# Designing a minibinder for a CdiI immunity protein domain

A phenylalanine in a loop marks this binding site, which also includes aromatic and acidic side chains on nearby helices. The target is a CdiI immunity protein domain-containing protein from Geodermatophilaceae.

Target sequence: MALSLIAEVEALLYRHDPVGINFGDNPDEYRPEAESIVARLPRARSVDDVLALVHEEFVYWFDEDIAGPADRYEDIARDVWAAWLARPSSAS

Starting binder, 88 residues: NILEIILELLEELLNANGDDEIRKIAERADEKLEDIIDKNPGKIDPKYQRFIRIAITALKKIEKNPDKKEIQKYVAIMRRIVYRLMKQ

Predicted structure:
Amino acid sequence: MALSLIAEVEALLYRHDPVGINFGDNPDEYRPEAESIVARLPRARSVDDVLALVHEEFVYWFDEDIAGPADRYEDIARDVWAAWLARPSSAS
Amino acid sequence: NILEIILELLEELLNANGDDEIRKIAERADEKLEDIIDKNPGKIDPKYQRFIRIAITALKKIEKNPDKKEIQKYVAIMRRIVYRLMKQ
Repeated sequence: MALSLIAEVEALLYRHDPVGINFGDNPDEYRPEAESIVARLPRARSVDDVLALVHEEFVYWFDEDIAGPADRYEDIARDVWAAWLARPSSAS
Repeated sequence: NILEIILELLEELLNANGDDEIRKIAERADEKLEDIIDKNPGKIDPKYQRFIRIAITALKKIEKNPDKKEIQKYVAIMRRIVYRLMKQ
């Protein structure tokens, strides 16, 4: 389940390409961000939390100059949050 | 140092004319970057190593399909990353 969500977020980040490293033949390029984002998603309580954590991951890797302002990631945060909410939950 | 070498290779790539020259420069840059990673296992800062791998991926794309417009785009992002790394 986590691996499936990681792949979904990875593909979502690749499509949005917020830092311009989608070269057309490197679909796993955003894997580091996807892995960290998914690991942090359980603690998010809103799409605004997702926006912050996504932006923080990109600032960590690329610094503020390249990552840009948080509002660049609004559409990404909505898509990630929707994917998180739609995930199959583990049945207890 | 390695960051300055990368900047020089990026400049050569921007000024190159013709597919053969572009491929040769990109191949040379690709080989230098791969050699650095191969000879320094576990010794490279993770952000720096990620940049080097991103650059290798871009250079391999250029080797396969030398397109001036895409080259300008890829060089722009790689140069910005290199300058950021040079600041620490």

Every structure and binding effect described here is predicted by computation rather than measured.

At the start, the binder meets the target through helices 3 and 4. Binder residues I54, T57, A58 and Y74 surround the loop phenylalanine, F23, while R50 and R84 form salt bridges with target E33 and D63, respectively. Each mutant is made from the best design so far and compared with it, and its substitutions carry forward only if it ranks higher.

## 1. Position 12

What does E to Q at position 12 do in binder helix 1?

Prediction: The mutant ranks lower. Neither side chain has a lasting contact with the target. Binder K61 gains a hydrogen bond to the backbone of target F23, so the contacts leave the loss unexplained.

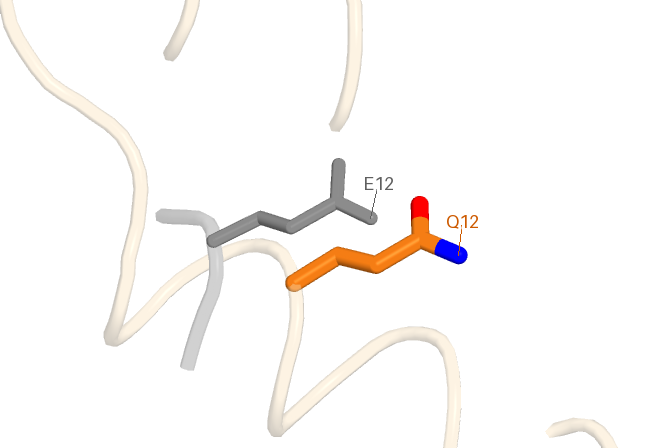
E to Q at position 12, with no target residue near enough to draw; close-ups show old side chains gray, new ones orange and target residues blue. Here and below, any dashes link polar atoms that lie close in one sampled model; the text counts only contacts that most of the models share.

## 2. Position 74

How does Y to I at position 74 fare in helix 4?

Prediction: The ranking is essentially unchanged. Isoleucine rests against target F23 as tyrosine does, suggesting that this contact does not require an aromatic ring.

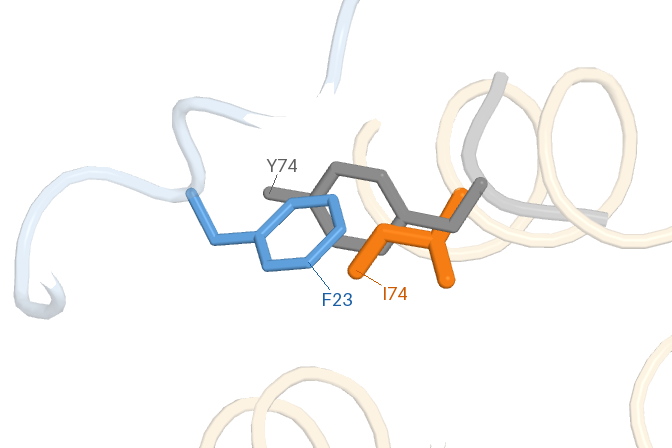
Y to I at position 74, beside target F23.

## 3. Positions 47 and 61

What follows from K to H at position 47 with K to P at position 61, both in helix 3?

Prediction: A large predicted loss. Binder K47 originally touches target Y60 and hydrogen-bonds to its backbone, while K61 grazes target F23 and D25. The mutant cannot be placed reliably on the target. Proline may disrupt the helix, but either substitution could be responsible.

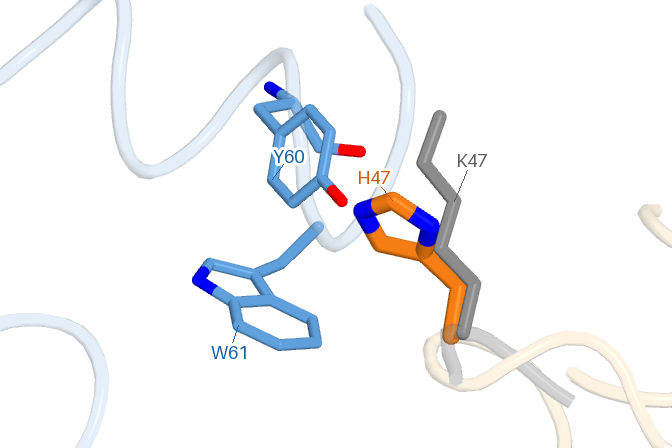
K to H at position 47, overlaid on the earlier pose near target Y60 and W61.

## 4. Position 54

What happens with I to A at position 54, in helix 3?

Prediction: This is expected to reduce affinity sharply. Isoleucine lies against target I21, F23 and F62, and with alanine no dependable binding arrangement emerges. A lone methyl group is probably too small to cover this hydrophobic patch.

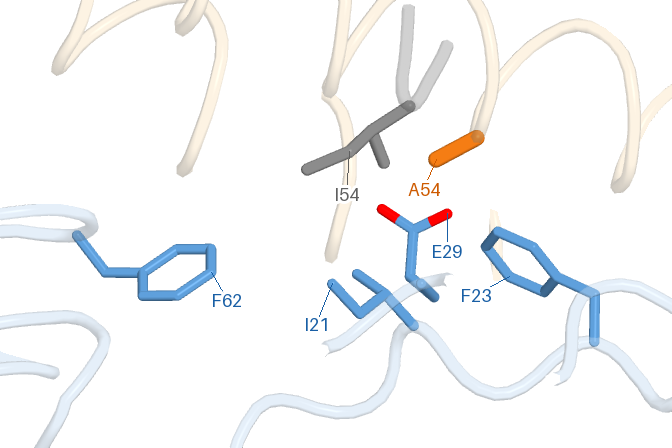
I to A at position 54, with target I21, F23, E29 and F62.

## 5. Position 2

How does the design respond to I to T at position 2, in helix 1?

Prediction: It ranks higher, and T2 carries forward. Neither residue holds a contact with the target. Binder K61 gains a hydrogen bond to the backbone of target F23, but that also appears in the lower-ranking first mutant, so the cause is unclear.

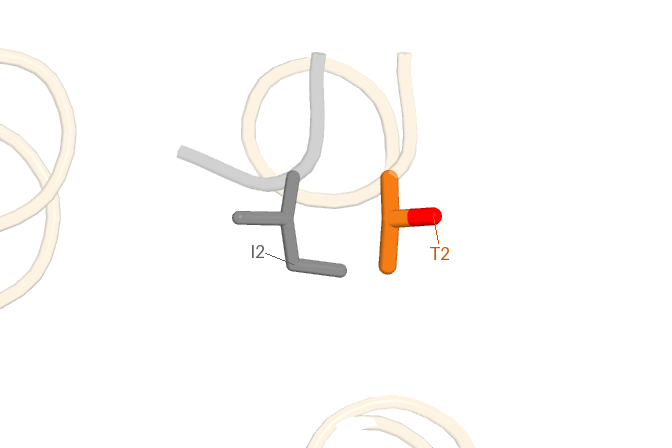
I to T at position 2, with the old binder overlaid on the new pose and no target residue within drawing range.

## 6. Position 57

What is the effect of T to M at position 57, in helix 3?

Prediction: It is predicted to destabilize the complex greatly. Methionine keeps threonine's contact with target F23 and also reaches N26. Binder R50 gains a salt bridge to target E29, and binder K61 gains one to D25. However, K61 trades its hydrogen bond with F23 for packing, and binder I54 loses target F62. The longer side chain may shift the fit unfavorably.

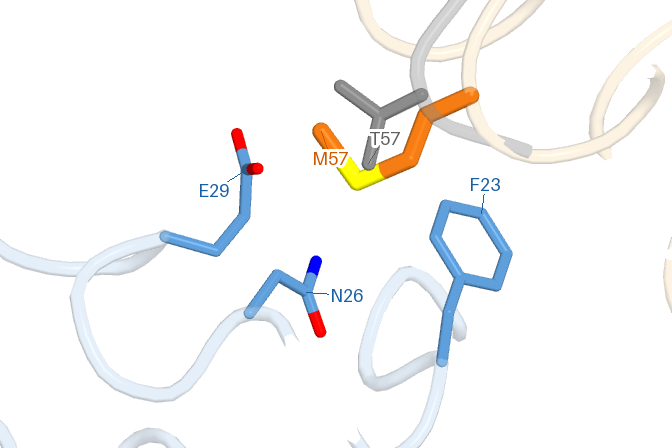
T to M at position 57, with target F23, N26 and E29.

## 7. Position 58

What does A to L at position 58 do in helix 3?

Prediction: The mutant ranks far lower. Alanine sits against target F23, whereas the leucine version has no convincing placement. There is probably too little room beside the ring.

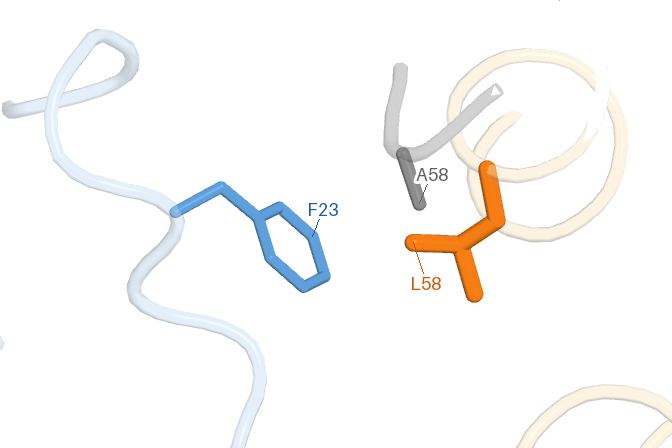
A to L at position 58, next to target F23.

## 8. Position 57

How does T to V at position 57 fare?

Prediction: The predicted loss is large. Both residues touch target F23, so the contacts offer no explanation. Valine is similar in size but, like methionine, lacks a hydroxyl, hinting that threonine's polarity matters.

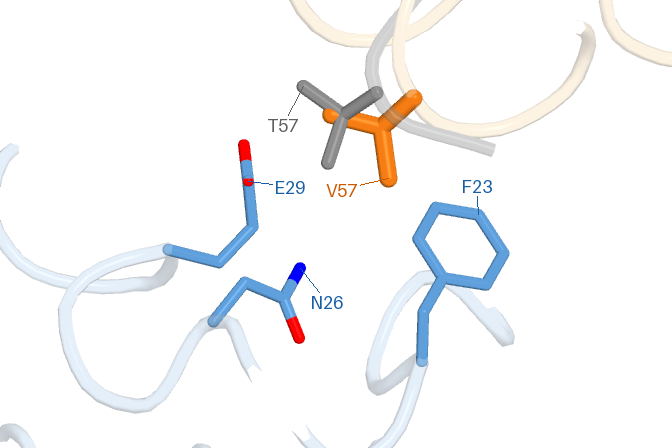
T to V at position 57, with target F23, N26 and E29.

## 9. Positions 58 and 61

What follows from A to G at position 58 with K to H at position 61, both in helix 3?

Prediction: The pair is expected to enhance affinity, and both carry forward. Glycine only brushes target F23, where alanine packs against it. Histidine retains lysine's hydrogen bond to the F23 backbone, lies against F23 and D25, and adds a hydrogen bond to D25. Its polar ring plausibly suits this aromatic and acidic loop, though neither substitution is tested alone.

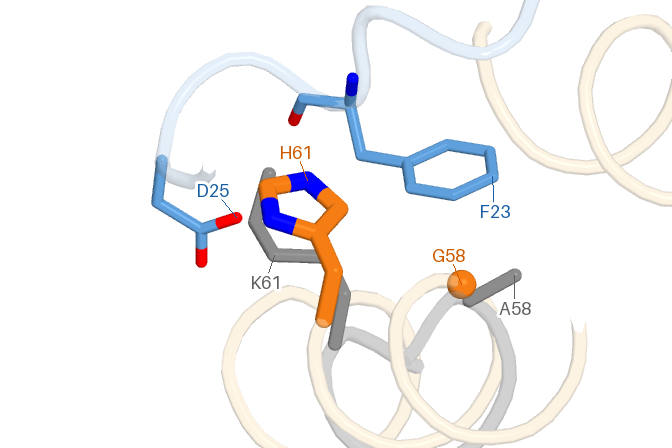
K to H at position 61 and A to G at position 58, with target F23 and D25.

## 10. Position 77

What happens with I to L at position 77, in helix 4?

Prediction: The design ranks much lower. Isoleucine lightly touches target V19, G20, I21, F23 and I66, and leucine grazes all but F23. Binder Y74 also loses a hydrogen bond to the F23 backbone, so the altered branching may disturb how helix 4 meets the loop.

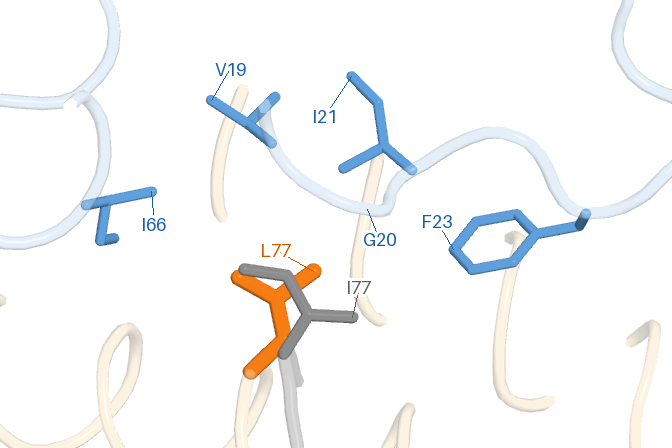
I to L at position 77, with target V19, G20, I21, F23 and I66.

## 11. Position 50

What is the effect of R to W at position 50, in helix 3?

Prediction: This is predicted to destabilize the complex severely. Arginine forms a salt bridge with target E33, hydrogen-bonds to the E29 backbone and lies along P32, W61 and F62. Tryptophan yields no trustworthy bound structure, probably because its bulky, uncharged ring cannot reproduce those polar interactions.

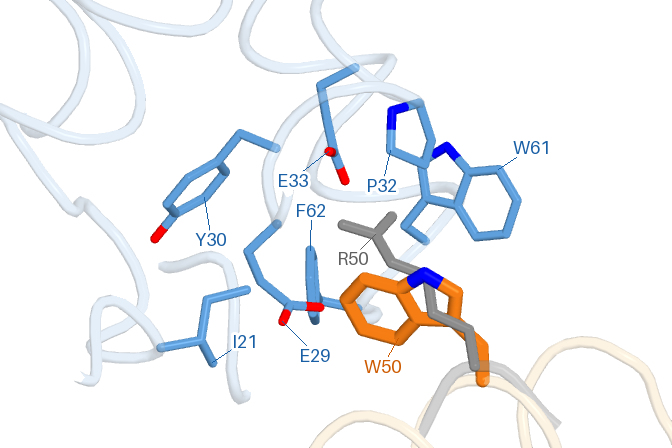
R to W at position 50, overlaid on the earlier pose near target E29, P32, E33, W61 and F62.

## 12. Position 51

What does F to L at position 51 do in helix 3?

Prediction: A predicted gain, and L51 joins the best design so far. Phenylalanine touches target W61 and F62, while leucine touches only F62. The smaller hydrophobic side chain may fit more comfortably against these rings.

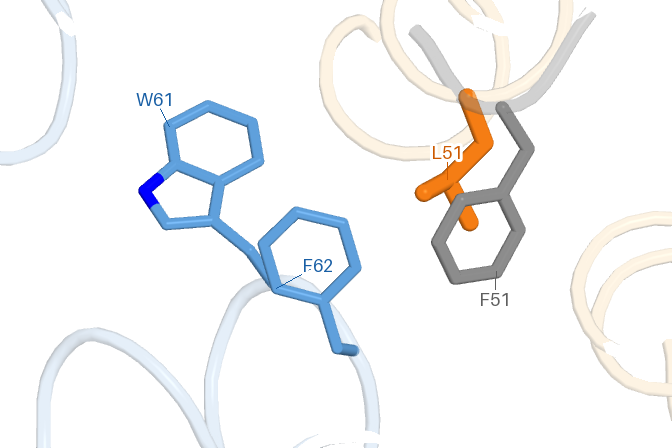
F to L at position 51, beside target W61 and F62.

## 13. Positions 50 and 77

How does R to H at position 50 fare with I to L at position 77?

Prediction: The mutant ranks lower. Histidine stays against target P32 and W61, and touches and hydrogen-bonds to E33, but lacks arginine's salt bridge and its bond to the E29 backbone. Leucine presses on target I21, which isoleucine only grazes, and binder I54 exchanges target F23 for E29. Leucine's earlier loss suggests that it contributes here.

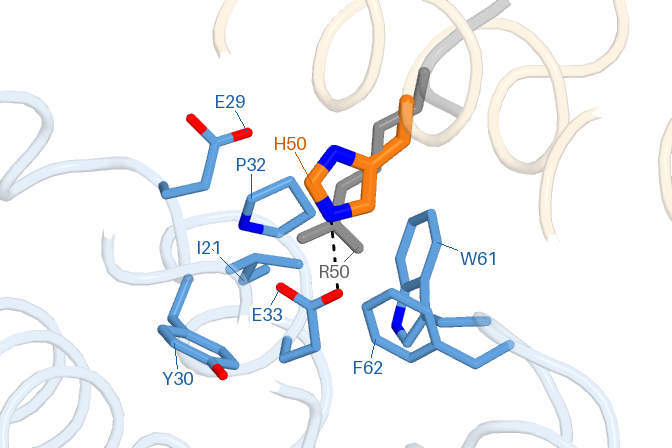
R to H at position 50, with target E29, P32, E33 and W61.

## 14. Position 84

What happens with R to I at position 84, in helix 4?

Prediction: Expected affinity stays about level. Arginine now touches target D63 without a salt bridge, and isoleucine touches F62, D63 and I66. Binder K47 gains a hydrogen bond to the target Y60 backbone, and binder I77 settles against I66. These extra contacts bring no clear advantage.

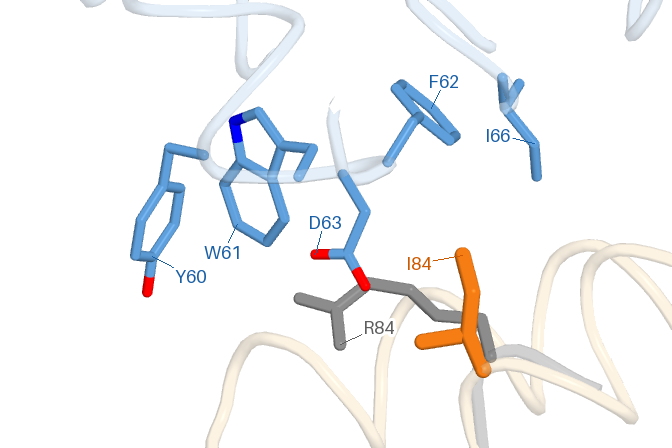
R to I at position 84, with target F62, D63 and I66.

## 15. Position 30

How does the design respond to D to A at position 30, in helix 2?

Prediction: Its ranking holds steady. Neither residue consistently reaches the target, which may be why removing the charge matters little.

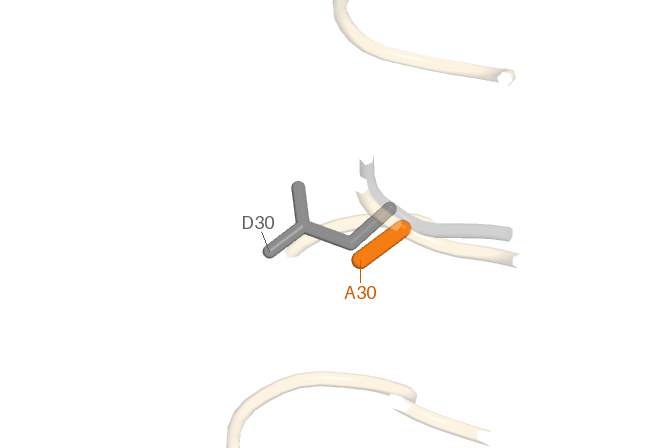
D to A at position 30, with no target residue close enough to show.

## 16. Position 49

What is the effect of Q to I at position 49, in helix 3?

Prediction: No appreciable change is predicted. Neither side chain engages the target steadily, although binder R84 picks up a contact with target F62.

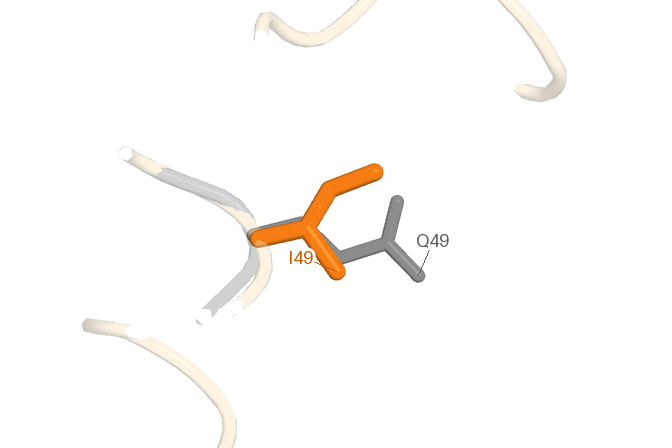
Q to I at position 49, with no target residue within drawing range.

## 17. Positions 47 and 50

What follows from K to R at position 47 with R to H at position 50?

Prediction: The mutant ranks about the same. Binder R47 adds target Y60 to lysine's contact with W61. H50 again replaces the E33 salt bridge and E29 backbone bond with packing and a hydrogen bond to E33, while binder I54 gains target E29. The substitutions may offset each other, or each may matter little.

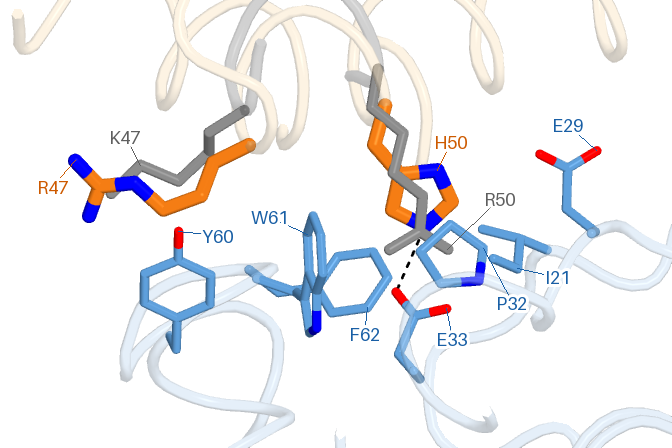
R to H at position 50 and K to R at position 47, with target P32, E33, Y60 and W61.

## The resulting design

The overall best design carries T2, L51, G58 and H61. It ranks far higher than the start, and its interface is predicted with confidence.

Final sequence: NTLEIILELLEELLNANGDDEIRKIAERADEKLEDIIDKNPGKIDPKYQRLIRIAITGLKHIEKNPDKKEIQKYVAIMRRIVYRLMKQ

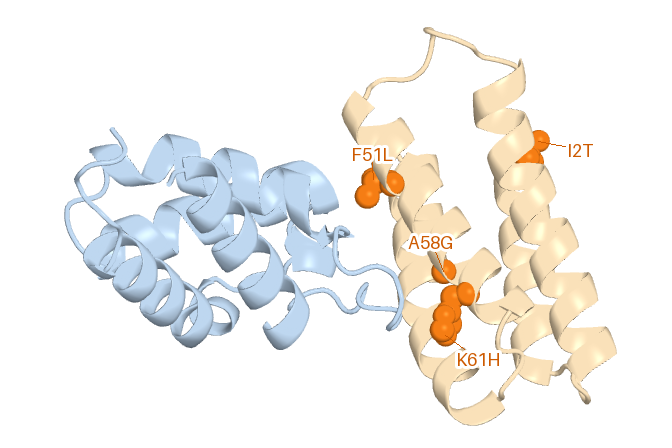
The final complex, with the target pale blue, the binder pale orange and side chains that differ from the start as orange spheres.

## What does this target want from a binder?

The predictions favor a close fit around target F23. On the binder, that means a substantial hydrophobic side chain at 54, threonine at 57, and a very small residue at 58, with glycine favored in combination with H61. Binder H61 and Y74 both hydrogen-bond to the F23 backbone, although isoleucine is tolerated at 74 in the starting design. Isoleucine is preferred at 77 despite its light contacts.

Along the target's helices, the predictions favor binder R50 pairing with E33 and binder L51 against F62. Histidine at 50 keeps pace when combined with R47. Binder K47, R80 and R84 complete the interface at target W61, D65 and I66, and D63, respectively, with isoleucine also accepted at 84.

The predictions disfavor tryptophan at 50, alanine at 54, methionine or valine at 57, leucine at 58 or 77, and the pairing of H47 with P61. Near target F23, even a substitution of similar size can bring a large predicted loss.